Nanobody variants against the DNA repair protein RecO

The target, RecO from Paracoccaceae: MLDALGADADWPLMYLRWEMMLLEEIGFGLDLTTCAVTGSREDLAYVSPRSGRAVSRNAAGEWADRLLPLPLCLMGQGGASAGEVADGLRLTGHFLNAWLAPQLGHRPLPEARRRLVELLARAR

The starting nanobody (VHH): QVQLVESGGGVVQPGRSLRLSCAASGFTDSTVAMGWYRQAPGKQRELVASIIISSGSTNYADSVKGRFTISRDNSKNTMYLQMNSLKPEDTAVYYCATYVLSSDFDYNYWGQGTQVTVSS

This is the structural model for those sequences.
């Protein structure tokens, strides 16, 4: 088979979910259930890069460009586009770098991971 | 420096009303919301109601929807919580809070709290 990884088109989403589980297992789980600012469960669109808590679109306002996009695939929706998985991997990558890497001697994330995110972002 | 002073707590019978006030000062451009939290003995502090400063949009915990109303007087930097149809389950210390959102941090500032007791 010359297709990348054969017929399993869901592997990037499964990898993203594995990174989410990794963060949770090491004690750095994200709180994506309610808006950190308002407590609302509706229209959660961003995550604070500082706290790992969700922020609603309304509460983000002019600060949205300084927050991490929260893709629908992490909100329990079905399959995910390449762009949504890329957004998710930027989210998990931020916290892996901020919270885990310092405990492991500040090693950068693998180069293959960066290439995956770039590939998914170009595919949208 | 943000300062928050609550008032209006007390002891009331079930079914009655109270109005809490929060006098606030020291806001910055990064102060994006105000809200009321409550903490009953042995429980975690929970959000009761919030209001976004720029838009006036409000949000309520399910347990208080239809009974409580948050409002704000922009000219006096005062926030209110009108609490109607009070129940014994509403007994708690009520805290006024603000939320700061910036690129470097996000966190709440807290008032000292005011006791609300609903009992016959």
């Amino acid at each position: 088979m010359l297709d990348a990884l054969g017929a399993d088109a869901d592997w990037p989403l499964m990898y993203l979910r594995w990174e989410m589980m990794l963060l949770e297992e090491i004690g750095f789980g994200l709180d994506l259930t309610t808006c950190a600012v308002t407590g609302s469960r509706e229209d959660l669109a961003y995550v604070s890069p500082r706290s790992g808590r969700a922020v609603s679109r309304n509460a983000a306002g002019e600060w949205a460009d300084r927050l991490l996009p929260l893709p629908l695939c992490l909100m329990g929706q079905g399959g995910a586009s390449a762009g949504e998985v890329a957004d998710g991997l930027r989210l998990t990558g931020h916290f892996l770098n901020a919270w885990l890497a310092p405990q492991l001697g500040h090693r950068p994330l693998p180069e293959a991971r960066r290439r995956l995110v770039e590939l998914l972002a170009r595919a949208r | 420096q943000v300062q928050l002073v609550e008032s209006g707590g007390g002891v009331v019978q079930p079914g009655r009303s109270l109005r809490l006030s929060c006098a606030a000062s020291g806001f910055t451009d990064s102060t994006v919301a105000m809200g009321w939290y409550r903490q009953a003995p042995g429980k975690q502090r929970e959000l009761v109601a919030s209001i976004i400063i720029s838009s006036g949009s409000t949000n309520y915990a399910d347990s208080v929807k239809g009974r409580f109303t948050i409002s704000r007087d922009n000219s006096k930097n005062t926030m209110y919580l009108q609490m109607n149809s009070l129940k014994p389950e509403d007994t708690a210390v009520y805290y006024c809070a603000t939320y700061v959102l910036s690129s470097d941090f996000d966190y709440n500032y807290w008032g000292q709290g005011t006791q609300v007791t609903v009992s016959s």

The site on RecO consists mostly of loops. One runs from Ala36 to Arg41, another from Pro49 to Ser51, and Trp63 and Leu67 also lie in loops. Ser48 and Val55 sit in strands, and Asn58, Ala59 and Arg66 in helices. Numbering is sequential along each chain and follows no antibody scheme. Every structure and binding outcome here is computed, not measured.

In the starting design, the nanobody's CDR2 meets the target's Thr38: Ser50 and Asn59 hydrogen bond to its backbone, and Ile52 rests against it. Val32 of CDR1, Leu47 of the framework and Tyr99 of CDR3 lie along the same target loop, while the rest of CDR3 reaches the target's Ser48, Ser51, Trp63 and Arg66. All mutations are in the nanobody. Each mutant is made from the running best and compared with it, beginning with the starting design.

Asp106Tyr, in CDR3, is predicted to weaken binding. The aspartate hydrogen bonds to the target's Ser48 and Ser51, whereas the tyrosine mutant cannot be placed with confidence. A compact carboxylate suits a pair of hydroxyl donors, and a bulky ring probably cannot replace it there. Asp106 stays.

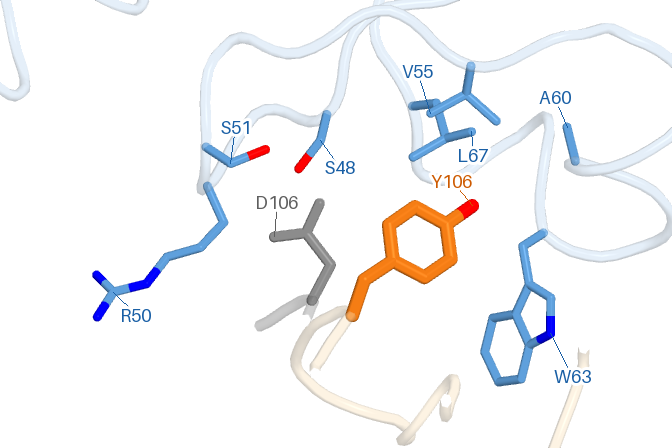
Asp106Tyr laid onto the earlier design's pose, with the old side chain in gray, the new one in orange and target residues, including Ser48 and Ser51, in blue. Each close-up shows one of several predicted models, with close polar atoms joined by dashes; the text goes by what most predictions agree on, which may be fewer bonds.

With Tyr99Phe, also in CDR3, predicted binding is about the same. Either ring lies against the target's Ala36 and Val37, although the mutant loses the contact between nanobody Leu47 and target Gly39. The hydroxyl seems to add little on this small nonpolar patch. The running best keeps its tyrosine.

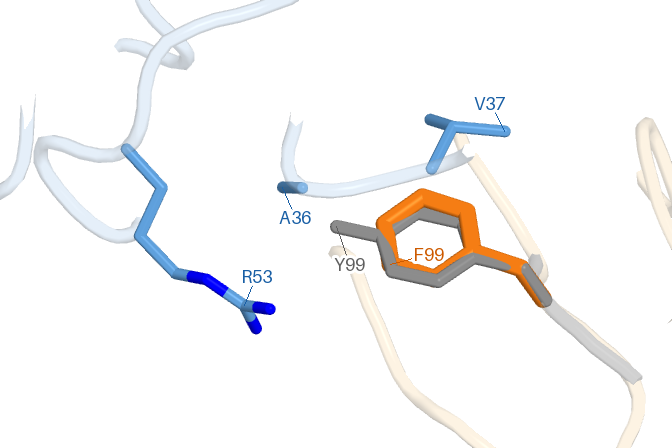
Tyr99Phe beside the target's Ala36, Val37 and Arg53.

The CDR1 mutant Ser30Trp is a poorer predicted binder. The serine only grazes the target's Trp63, and no reliable pose emerges with tryptophan. There may be too little room for a second indole at this spot. The mutation is dropped.

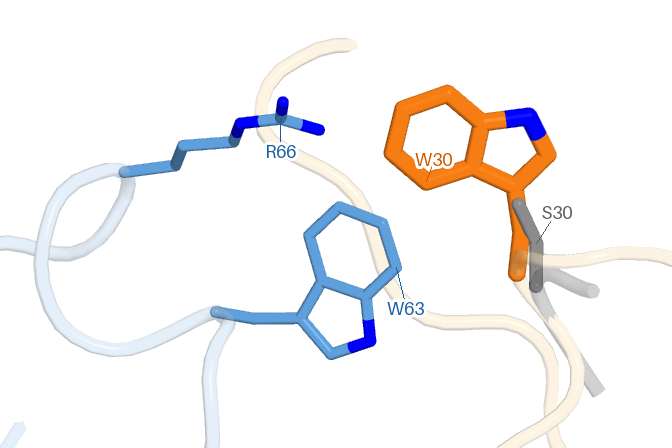
Ser30Trp with the target's Trp63 and Arg66.

Leu101Phe, in CDR3, is predicted to strengthen binding. Leucine rests on the target's Trp63, while phenylalanine also reaches the target's Val37 and Leu67. The broad aromatic face plausibly covers this hydrophobic patch more fully. Elsewhere, nanobody Phe105 settles against target Arg50, while nanobody Val32 and Leu47 lose their packing on target Val37 and Gly39. This mutant becomes the running best.

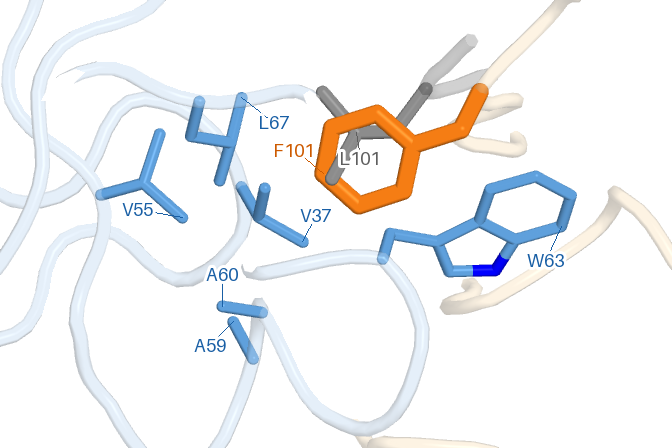
Leu101Phe among target residues including Val37, Trp63 and Leu67.

When Ser30Trp, Asn59Ser and Tyr99Lys are combined, one in each CDR, predicted affinity falls sharply. In the running best, Ser30 now lies against target Trp63, Asn59 bonds to the backbone of target Thr38 and touches target Ser40, and Tyr99 covers target Ala36 and Val37. The mutant has no dependable pose. Serine may be too short for the backbone bond, lysine brings charge to a nonpolar patch, and Ser30Trp is already unfavorable in the starting design. Their shares of the loss cannot be separated, and none is kept.

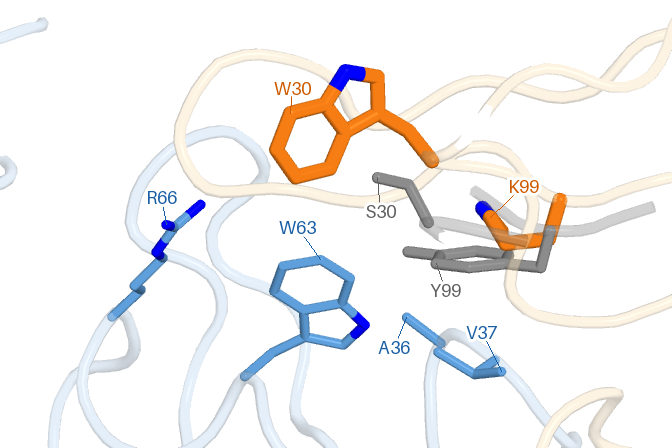
Tyr99Lys and Ser30Trp with the target's Ala36, Val37, Trp63 and Arg66.

Ile52Asn, in CDR2, gives a much poorer predicted binder. Isoleucine nestles against the target's Thr38, Asn58 and Ala59, bridging a loop and a helix. With asparagine the prediction does not settle on an arrangement. A polar amide is costly to bury and probably cannot replace that hydrocarbon packing, so Ile52 remains.

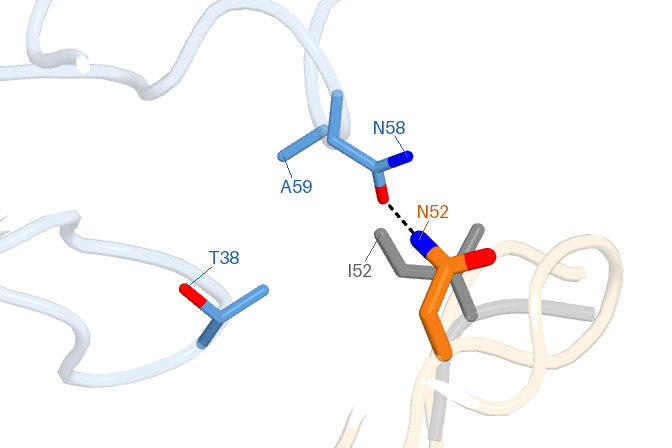
Ile52Asn beside the target's Thr38, Asn58 and Ala59.

For the triple mutant Val32Leu, Ser57Phe and Phe105Trp, predicted binding is weaker. Beforehand, Val32 in CDR1 just brushes target Val37 and Trp63, Ser57 in CDR2 hydrogen bonds to target Asn58, and Phe105 in CDR3 leans on target Arg50. The new contacts are uncertain. All three side chains grow and one loses its hydroxyl, so either crowding or the missing hydrogen bond could be responsible. The running best is unchanged.

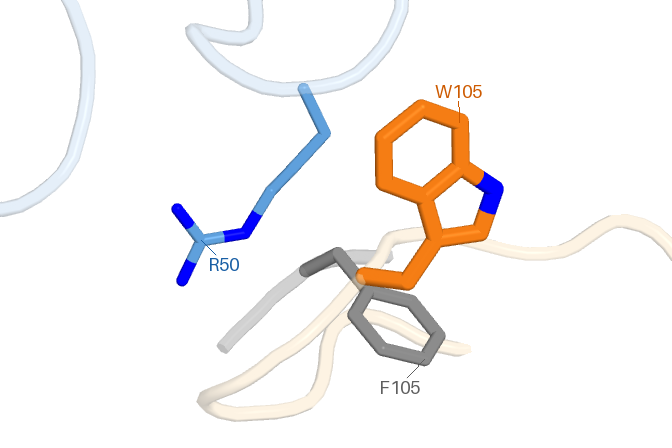
Phe105Trp next to the target's Arg50.

Ser50Arg, in CDR2, is predicted to weaken binding greatly. The serine fits against the target's Thr38 and hydrogen bonds to its backbone, while the arginine mutant yields no trustworthy pose. Such a close approach to the main chain likely leaves no space for a long, charged side chain. Ser50 is retained.

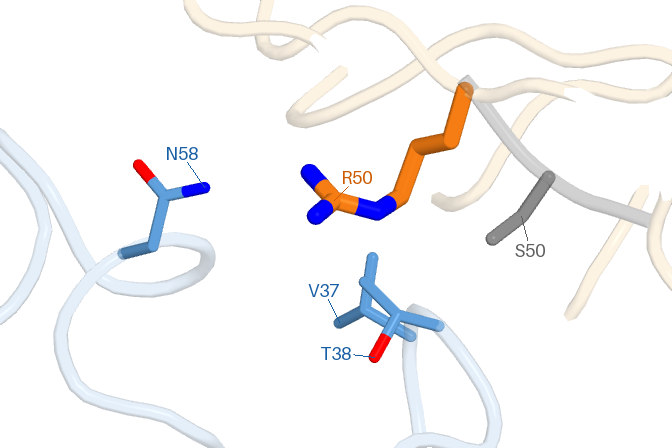
Ser50Arg with the target's Val37, Thr38 and Asn58.

With Ser30Gly, in CDR1, predicted affinity rises. Serine packs against the target's Trp63 and glycine hardly reaches it, so the contacts do not explain the gain. Glycine may ease crowding or allow a more suitable loop shape, which would also fit the poorer result with tryptophan here. The mutation is carried forward.

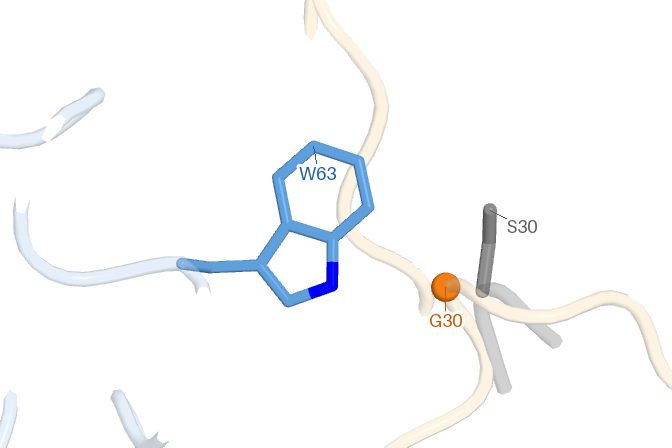
Ser30Gly near the target's Trp63.

The CDR3 mutant Phe105Asp is a better predicted binder. Phenylalanine lies against the target's Arg50, and aspartate keeps that contact while adding a salt bridge. An opposite charge appears to suit this arginine better than an aromatic ring does. Asp105 joins Gly30 and Phe101 in the running best.

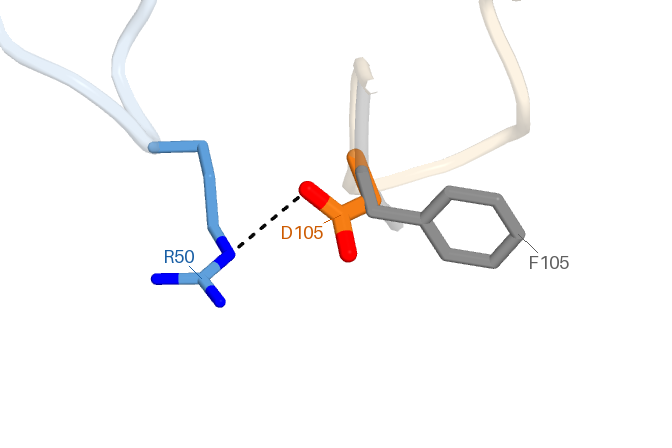
Phe105Asp beside the target's Arg50.

Asp104Tyr, one position earlier in CDR3, leaves predicted binding essentially unchanged. The aspartate has no lasting contact with RecO, and the tyrosine only skims the target's Arg50. Neither side chain seems to contribute much in this setting, and the mutant is set aside.

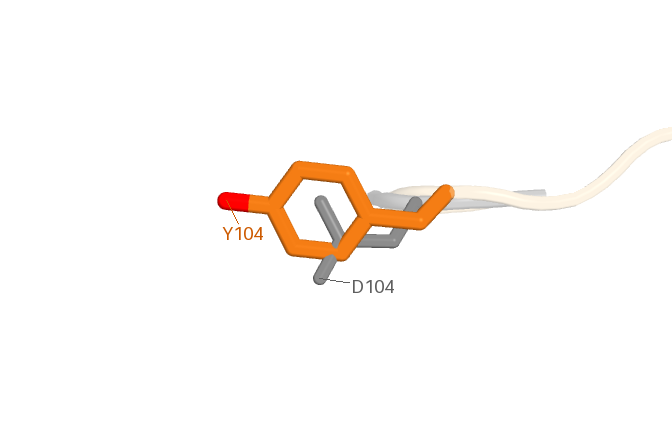
Asp104Tyr, with no target residue close enough to be drawn.

Asp29Ser, in CDR1, gives a comparable predicted binder. Both residues make only glancing contact with the target's Trp63, which suggests a position at the rim where the charge matters little. Asp29 stays.

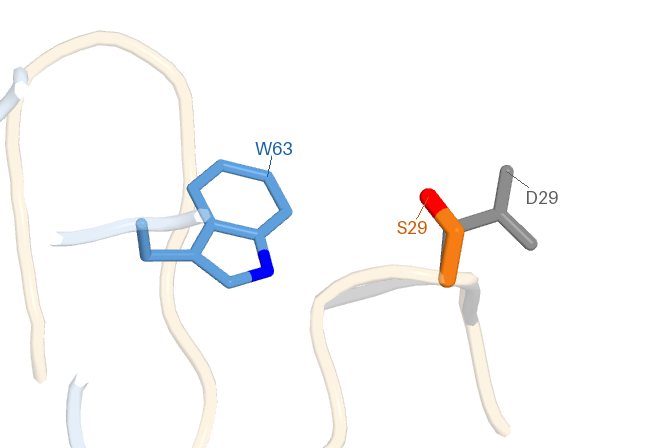
Asp29Ser near the target's Trp63.

With Gly30Phe in CDR1 and Tyr99Leu and Asp105Thr in CDR3, predicted binding is far weaker. In the running best, Gly30 lightly touches target Trp63, Tyr99 covers target Ala36 and Val37, and Asp105 pairs with target Arg50. The mutant cannot be positioned reliably. It adds bulk at position 30, removes the ring at 99 and gives up the charge at 105. Each could plausibly hurt, but none is isolated here, and all three are discarded.

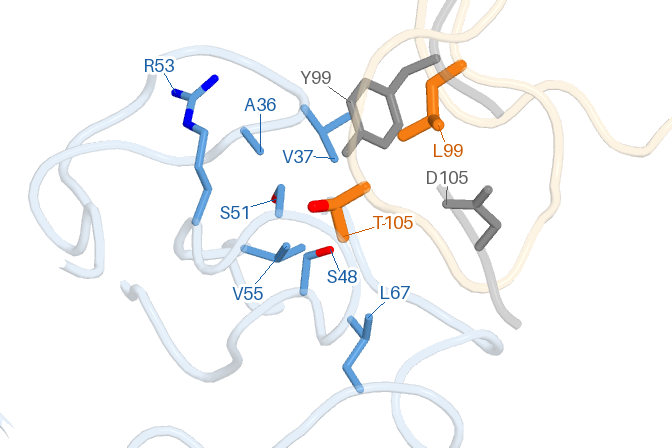
Asp105Thr and Tyr99Leu laid onto the earlier design's pose, with target residues including Ala36, Val37, Ser48 and Ser51.

Ser55Asn in CDR2, together with Ser103Gly and Asp104Tyr in CDR3, is predicted to strengthen binding. Ser55 and Asp104 have no steady partners on RecO, and Ser103 is only just in reach of the target's Arg66. In the mutant, Asn55 hydrogen bonds to target Asn58, the Gly103 backbone bonds to target Arg66, and Tyr104 lies against that same arginine. Nanobody Ser57 also regains its bond to target Asn58, and nanobody Asn59 adds one to the backbone of target Gly39.

Because Asp104Tyr alone is neutral, the gain presumably needs at least one of the other mutations. Glycine may let CDR3 turn so that both backbone and ring meet the arginine, but the new bonds in CDR2 could matter as much. All three mutations enter the running best.

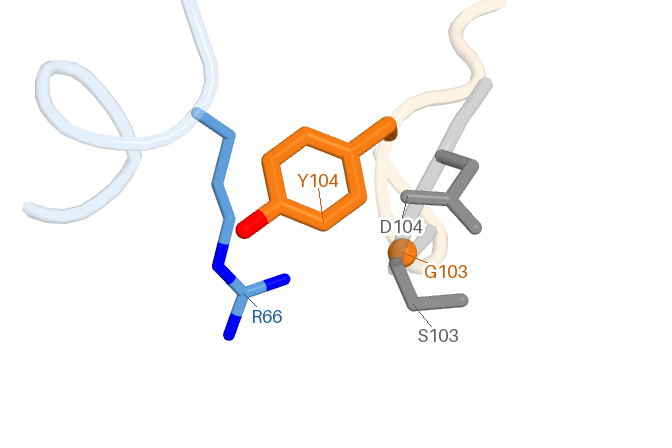
Asp104Tyr and Ser103Gly beside the target's Arg66.

After Asn55Asp, in CDR2, predicted affinity holds about level. Aspartate keeps the hydrogen bond to the target's Asn58, probably because either side chain can offer an oxygen to its amide. The bond from nanobody Asn59 to the backbone of target Gly39 disappears at no evident cost. The running best retains Asn55.

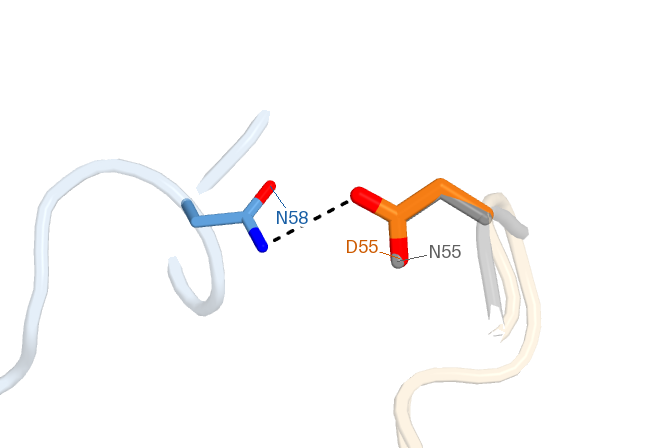
Asn55Asp next to the target's Asn58.

The CDR3 mutant Tyr99Pro is a far poorer predicted binder. Proline still touches the target's Val37 but no longer covers its Ala36. Other contacts go too: nanobody Leu47 leaves target Thr38, Phe101 leaves target Leu67, and the Gly103 backbone loses its bond to target Arg66. Proline restricts the backbone and lacks an amide hydrogen, so it probably reshapes CDR3 as well as removing the aromatic surface. Tyr99 is kept.

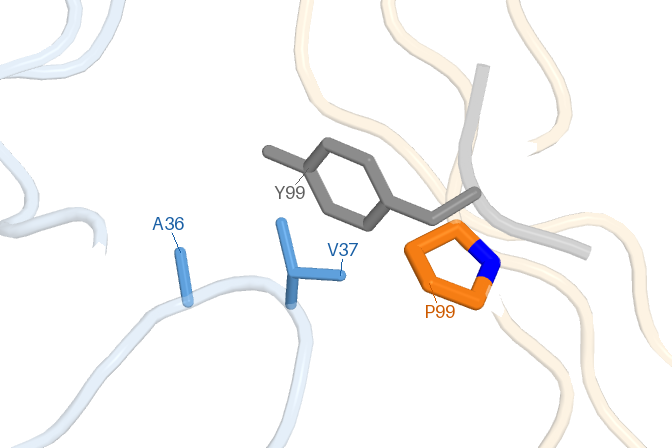
Tyr99Pro with the target's Ala36 and Val37.

The best design overall carries Ser30Gly, Ser55Asn, Leu101Phe, Ser103Gly, Asp104Tyr and Phe105Asp. It is a far better predicted binder than the starting design, and confidence in its modelled interface is moderate.

Its sequence: QVQLVESGGGVVQPGRSLRLSCAASGFTDGTVAMGWYRQAPGKQRELVASIIISNGSTNYADSVKGRFTISRDNSKNTMYLQMNSLKPEDTAVYYCATYVFSGYDDYNYWGQGTQVTVSS

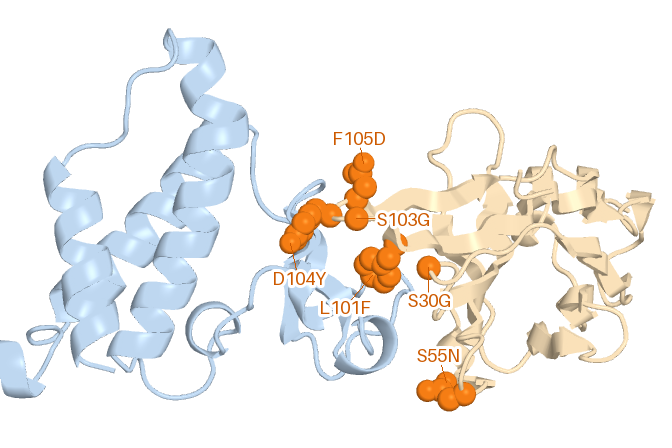
The whole final complex, with RecO in pale blue, the nanobody in pale orange and the side chains that differ from the start as orange spheres.

The predictions favor a close fit between CDR2 and the target loop around Thr38. That means a small hydrogen-bonding serine at nanobody position 50 and a hydrophobic isoleucine at 52, with Asn59 also bonding to the loop's backbone. Polar side chains at 55 and 57 meet the target's Asn58, and asparagine and aspartate serve about equally at 55. Framework Asp62 forms a modelled salt bridge with target Arg41, though no mutant tests its worth.

In CDR3, the predictions favor tyrosine or phenylalanine at 99 over the target's Ala36 and Val37, and phenylalanine at 101 against its Trp63 and Leu67. Aspartates suit 105 and 106, where they meet target Arg50 and Ser48 respectively. Gly103 and Tyr104 engage target Arg66, although their predicted benefit appears only together with Asn55. In CDR1, glycine does best of the residues tried at 30. The changes to avoid, as computed, are bulky side chains at 30, 50 and 106, a polar amide at 52 and proline at 99.